The target is a DUF7674 family protein from Alphaproteobacteria.

Target sequence: MSAINISFCCHLAFIFPELLSLLEEHLKDNTGEILPHLLMYDYCQLVSNDLGNRPWHKELLHTLEKIYSETDDDISNLIAVSFIESIHFTNDLDNKYTSLLGPKLLKHYNLVFKGYKT

Starting nanobody binder, numbered sequentially along its chain: QVQLQESGGGLVAAGGSLRLSCAASGNISSIRRMGWYRQAPGKERELVASINKFGSTSYADSVKGRFTISRDNAKNTVYLAMASLKPEDTAVYYCAALVMSISKDSSYPPGFTDYWGQGTQVTVSS

Predicted starting complex, target first:
Amino acid sequence: MSAINISFCCHLAFIFPELLSLLEEHLKDNTGEILPHLLMYDYCQLVSNDLGNRPWHKELLHTLEKIYSETDDDISNLIAVSFIESIHFTNDLDNKYTSLLGPKLLKHYNLVFKGYKT
Amino acid sequence: QVQLQESGGGLVAAGGSLRLSCAASGNISSIRRMGWYRQAPGKERELVASINKFGSTSYADSVKGRFTISRDNAKNTVYLAMASLKPEDTAVYYCAALVMSISKDSSYPPGFTDYWGQGTQVTVSS
Repeated sequence: MSAINISFCCHLAFIFPELLSLLEEHLKDNTGEILPHLLMYDYCQLVSNDLGNRPWHKELLHTLEKIYSETDDDISNLIAVSFIESIHFTNDLDNKYTSLLGPKLLKHYNLVFKGYKT
Repeated sequence: QVQLQESGGGLVAAGGSLRLSCAASGNISSIRRMGWYRQAPGKERELVASINKFGSTSYADSVKGRFTISRDNAKNTVYLAMASLKPEDTAVYYCAALVMSISKDSSYPPGFTDYWGQGTQVTVSS
């Protein structure tokens, strides 16, 4: 497990207290361990609840956009693969969800899912 | 690893109501989304409603305002409350669960598999 990725997941829950109960449940479900890719998936899915109508949703997505770089680093890979690509699993909410993304994250989502269509 | 048991289907007059239930058992902590699909004769299976682990819901346009999906976490059961039923709602309704495959040693994203119930018939007579 990557200590950098674990630290990042915890840091997000410190910045965004709305994630704390999810982190606690994750620890209970996974024998006290953090599985960063799973936790980031669950963070993505939590945001789909009342999507766009809670100020912390937009702030979280803005924070991820600021941190994300198109370089091959652990945190950017975690954001891309387990948060952004997980938007695909929000059913018919994916268009609304991606409309809230900044340009770097939107570019990544489109390269994976709209390039597939073309 | 996940079993889904539907109940609550049947015959109902147009304008009537039904409530479908889907009880999940097995590796329920790995379920990330549950929902209802339906398939009428000669048609493709379509999503009706879904609810994720955190309560976020999604509905097909054809059922918005008439159907409500809900979840009882203590019972691991998802409900579809169906009101103002129309003959075009006639179909076999399938419970489905999106189940995550967890690898404790993986640095990769989790995999996902859909599990399906056997289906329950809903027939709406005019």

All structures and effects on binding here are a computer model's estimates, and none has been measured.

Q: Is the binder edit M100V, in CDR3, predicted to improve on the starting design?

A: Yes, an improvement, and it is carried forward. Like methionine before it, Val100 rests against the target's Leu38, and now the binder's Ile102 and Pro110 reach that leucine too, although its Arg33 loses a hydrogen bond to the target's Asn91. The shorter, still hydrophobic side chain may let the loop gather more closely around Leu38.

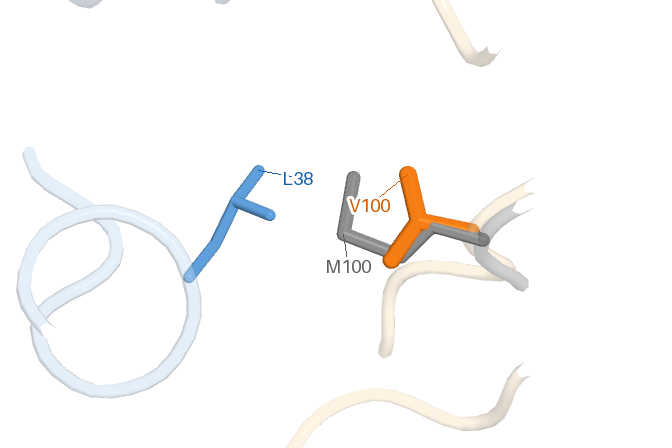
M100V beside the target's Leu38, with the old side chain in gray, the new one in orange and target residues in blue. These views use one predicted model apiece and draw its polar contacts as dashes; the description keeps to bonds found in a majority of the models.

Q: What is the predicted consequence for binding of making V100Y and S106A together in CDR3?

A: Decline. Tyr100 still meets the target's Leu38, and the binder's Arg32 gains contact with it, but Ile102 and Pro110 lose theirs. Ser106 lay against the target's Pro36 and made a backbone hydrogen bond to His37, whereas alanine only grazes Met1 and His37. The bulky ring may crowd the loop, but either edit could be responsible.

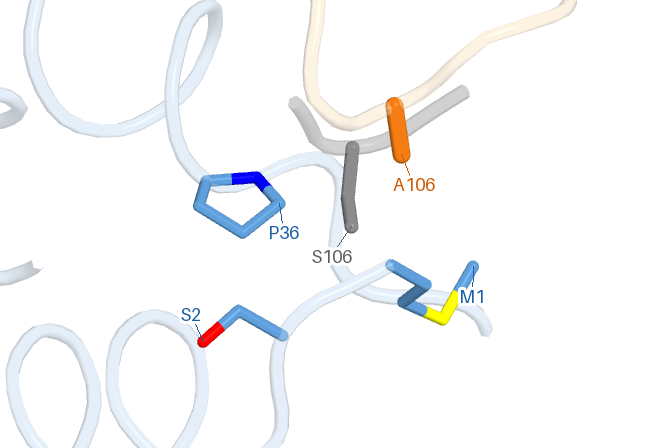
S106A with the target's Met1, Ser2 and Pro36.

Q: Stronger or weaker: which word fits the predicted binding after S107G, in CDR3?

A: Weaker. Serine and glycine make the same backbone hydrogen bond to the target's His37, so the contacts do not explain the loss. One possibility is that glycine leaves the loop too flexible.

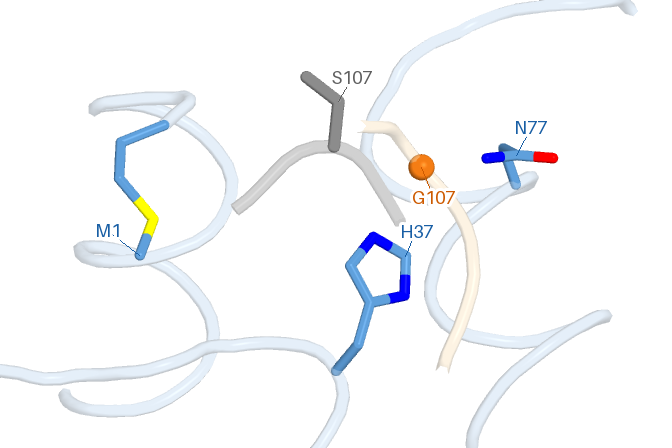
S107G with the target's Met1, His37 and Asn77.

Q: Does pairing F54G in CDR2 with Y108N in CDR3 reduce the binder's predicted affinity?

A: Yes, it reduces it greatly, and the binder can no longer be placed reliably on the target. Phe54 nestled among the target's Leu22, Asp42, Gln45 and Leu46, with a backbone hydrogen bond to Asn49, while Tyr108 only brushed His37. Removing the phenyl ring is the likelier cause, though this trial cannot separate the edits.

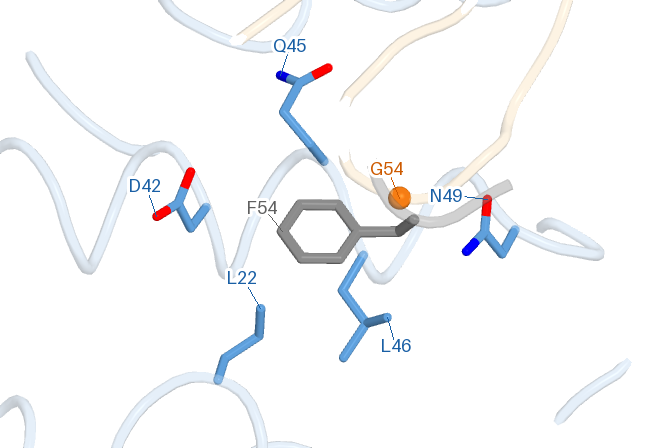
F54G with the target's Leu22, Asp42, Gln45, Leu46 and Asn49.

Q: Would F54E alone be expected to improve on the best design so far?

A: No, it is a large step backward, again with no dependable binding position. This time the loss belongs to position 54 alone. Glutamate offers a negative charge where the ring covered the target's Leu22 and Leu46, and next to its acidic Asp42. Lost hydrophobic packing and charge repulsion could both contribute.

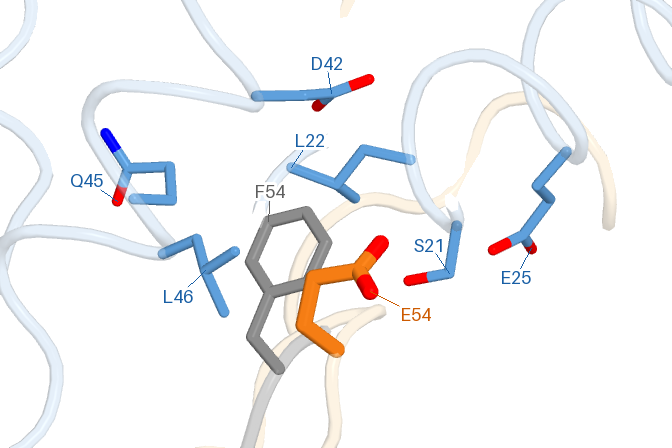
F54E with the target's Leu22, Glu25, Asp42, Gln45 and Leu46.

Q: What verdict describes the predicted effect on binding of R32K in CDR1 combined with P110S in CDR3?

A: Decline, and a steep one, leaving the arrangement of the complex uncertain. Arg32 lay against the target's Tyr41 and Asp42, forming a salt bridge with the latter, and Pro110 contacted His37 and Leu38. Lysine keeps the charge but lacks arginine's flat, multi-pronged tip, while serine gives up a rigid, nonpolar ring. Either or both may matter.

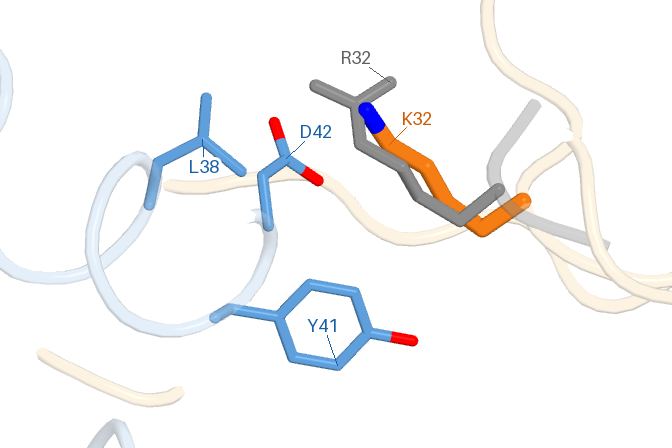
R32K with the target's Leu38, Tyr41 and Asp42.

Q: Is modelled binding stronger or weaker with R33P, in CDR1?

A: Weaker. Arg33 made a hydrogen bond to the backbone of the target's Phe89. Proline cannot donate one, and makes only a glancing contact with Tyr41. The binder's Ile102 also slips off the target's Leu38, so proline's restricted backbone may disturb more than its own site.

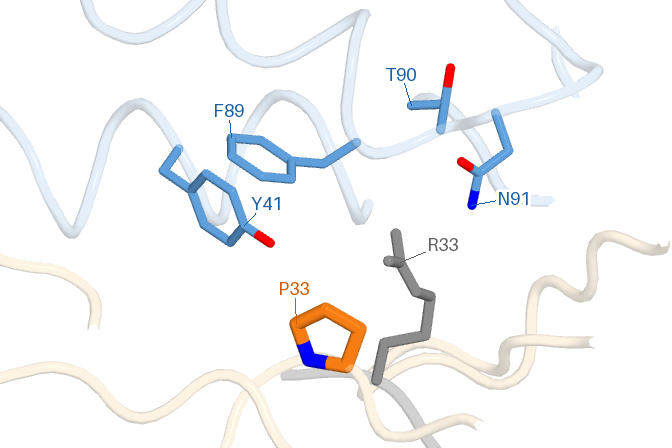
R33P with the target's Tyr41, Phe89, Thr90 and Asn91.

Q: Do the CDR3 edits S106N and Y108Q together lower the predicted affinity?

A: No, they leave it about as it is, and they are not kept. Asn106 trades serine's contacts with the target's Pro36 and His37 for packing against Leu35. Gln108 skims His37, just as tyrosine did. Both positions seem to have some latitude, and this tolerance at 108 adds to the suspicion that F54G drove the earlier loss.

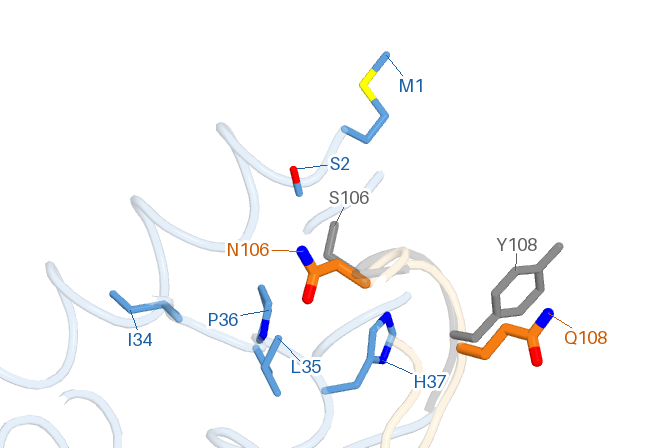
S106N and Y108Q with the target's Ile34, Leu35, Pro36 and His37.

Q: Are I102A and P110L, both in CDR3, jointly predicted to improve on the best design so far?

A: Yes, an improvement, and both are carried forward. Ala102 keeps isoleucine's contact with the target's Leu35 but gives up Leu38. Leu110 keeps proline's contacts with His37 and Leu38 and extends to Tyr41, which the binder's Val100 now reaches as well. Fuller nonpolar coverage of this helix is a plausible explanation, although neither edit can be credited alone.

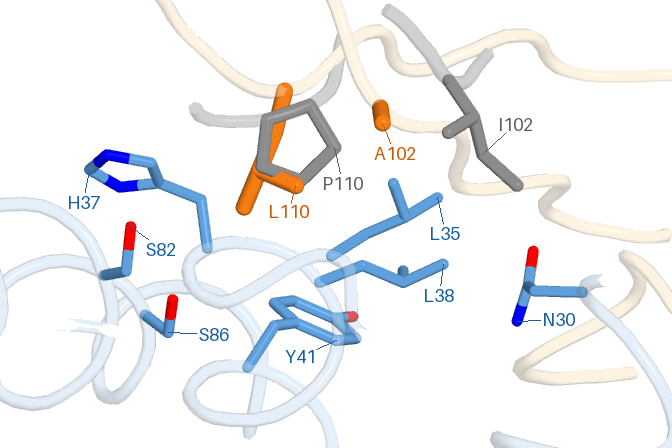
I102A and P110L with the target's Leu35, His37, Leu38 and Tyr41.

Q: What change in binding is predicted for F54Y, in CDR2?

A: None, or close to it, so phenylalanine stays. Tyrosine preserves the packing against the target's Leu22, Asp42, Gln45 and Leu46, along with the backbone hydrogen bond to Asn49, and adds a hydrogen bond to Asp42. The aromatic ring appears to be what counts. The new bond may merely repay the cost of taking a hydroxyl group out of water.

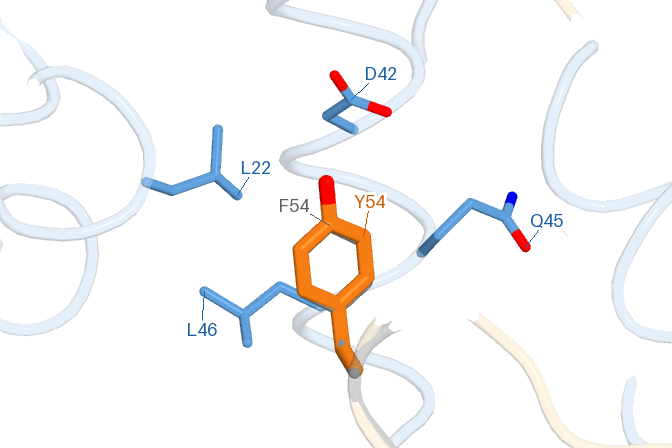
F54Y with the target's Leu22, Asp42, Gln45 and Leu46.

Q: Which word suits the computed binding after R32N, in CDR1: stronger or weaker?

A: Weaker. Asparagine still touches the target's Tyr41 but, being short and neutral, loses arginine's packing and salt bridge with Asp42. The binder's Lys53 forms a salt bridge with Asp42 instead, apparently without making up the difference. Arginine probably suits this spot because it serves both target residues at once.

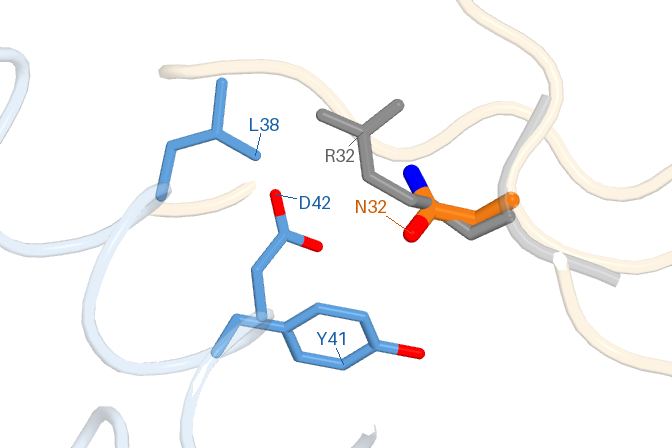
R32N with the target's Leu38, Tyr41 and Asp42.

Q: Does S50I, in CDR2, reduce the expected affinity for the target?

A: No, it leaves it roughly unchanged, and serine is retained. Ser50 makes a hydrogen bond to the target's Asn91, whereas isoleucine packs against the same residue. One modest contact seems to substitute for the other.

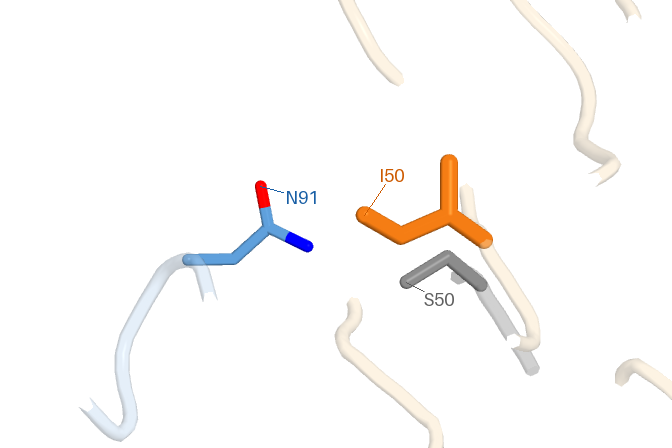
S50I beside the target's Asn91.

Q: Is the L110E variant, edited in CDR3, predicted to be an improvement on the best design so far?

A: No, a large step backward. Leucine covered the target's His37, Leu38 and Tyr41, but glutamate finds no lasting contact. The binder's Pro109 newly meets the target's Ser82, which is evidently little compensation. A carboxylate probably prefers water to this largely nonpolar patch.

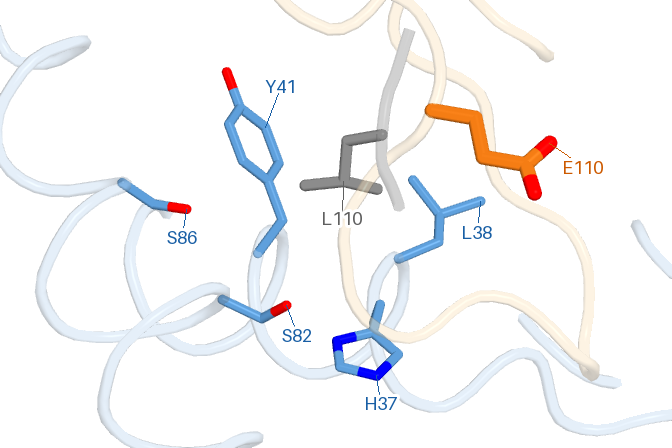
L110E with the target's His37, Leu38, Tyr41, Ser82 and Ser86.

Q: Which verdict sums up the predicted effect of L110S on binding?

A: Decline, though a smaller one than with glutamate. Serine forms hydrogen bonds to the backbone of the target's His37 and Leu38, but loses leucine's packing against them and against Tyr41. Together, these trials suggest that nonpolar bulk is worth more here than hydrogen bonds, and that a negative charge is especially costly.

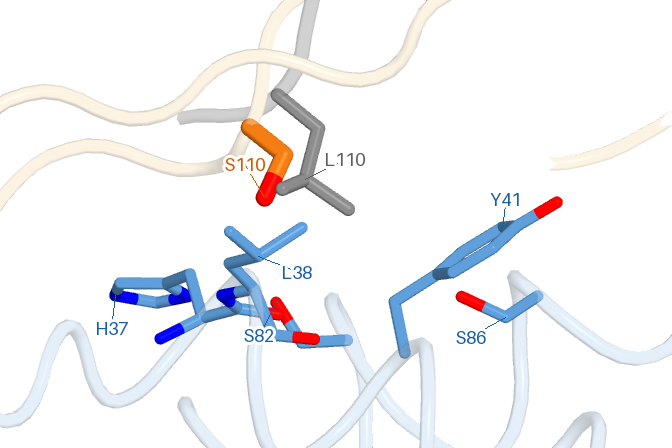
L110S with the target's His37, Leu38, Tyr41, Ser82 and Ser86.

Q: With V100A and P109V together in CDR3, is predicted binding stronger or weaker?

A: Weaker. Val100 sat against the target's Leu38 and Tyr41, while alanine hardly reaches Leu38. Pro109 rested on the target's His37, while valine holds no consistent contact. The binder's Leu98 gains packing on the target's Phe89, but both edited positions give up contacts, and their shares of the loss cannot be separated.

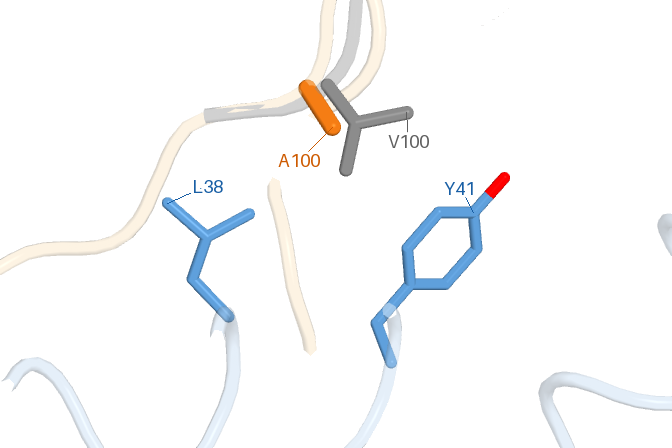
V100A with the target's Leu38 and Tyr41.

The best design overall carries M100V, I102A and P110L, all in CDR3. It is predicted to bind far better than the starting design, with a confidently modelled interface.

Final sequence: QVQLQESGGGLVAAGGSLRLSCAASGNISSIRRMGWYRQAPGKERELVASINKFGSTSYADSVKGRFTISRDNAKNTVYLAMASLKPEDTAVYYCAALVVSASKDSSYPLGFTDYWGQGTQVTVSS

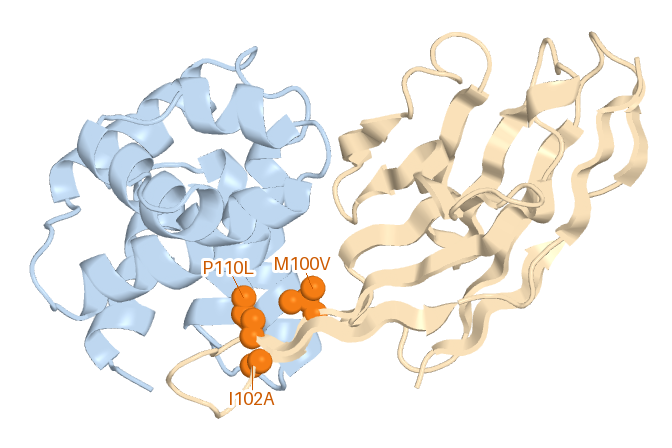
The final complex, with the target in pale blue, the binder in pale orange and the side chains that differ from the start as orange spheres.

What, then, does this target want from a binder? The predictions favor nonpolar coverage of its His37, Leu38 and Tyr41, with leucine at binder position 110 and a compact valine at 100. Around these, the best design places Ala102 on the target's Leu35, Pro109 on His37, and Phe112 on Tyr41 and Phe89. The predictions also favor an aromatic ring at binder position 54, either phenylalanine or tyrosine, against the target's Leu22 and Leu46. Arginine is preferred at 32, where it pairs with the target's Asp42, and at 33, where it bonds to the backbone of Phe89. Binder positions 50, 106 and 108 look more forgiving.

Above all, the predictions argue against glutamate at binder positions 54 and 110. They also disfavor serine at 110, asparagine at 32, proline at 33 and glycine at 107. In these models, adding hydrogen bonds brings no gain by itself, while well-fitted hydrophobic side chains and the arginine salt bridge are worth protecting.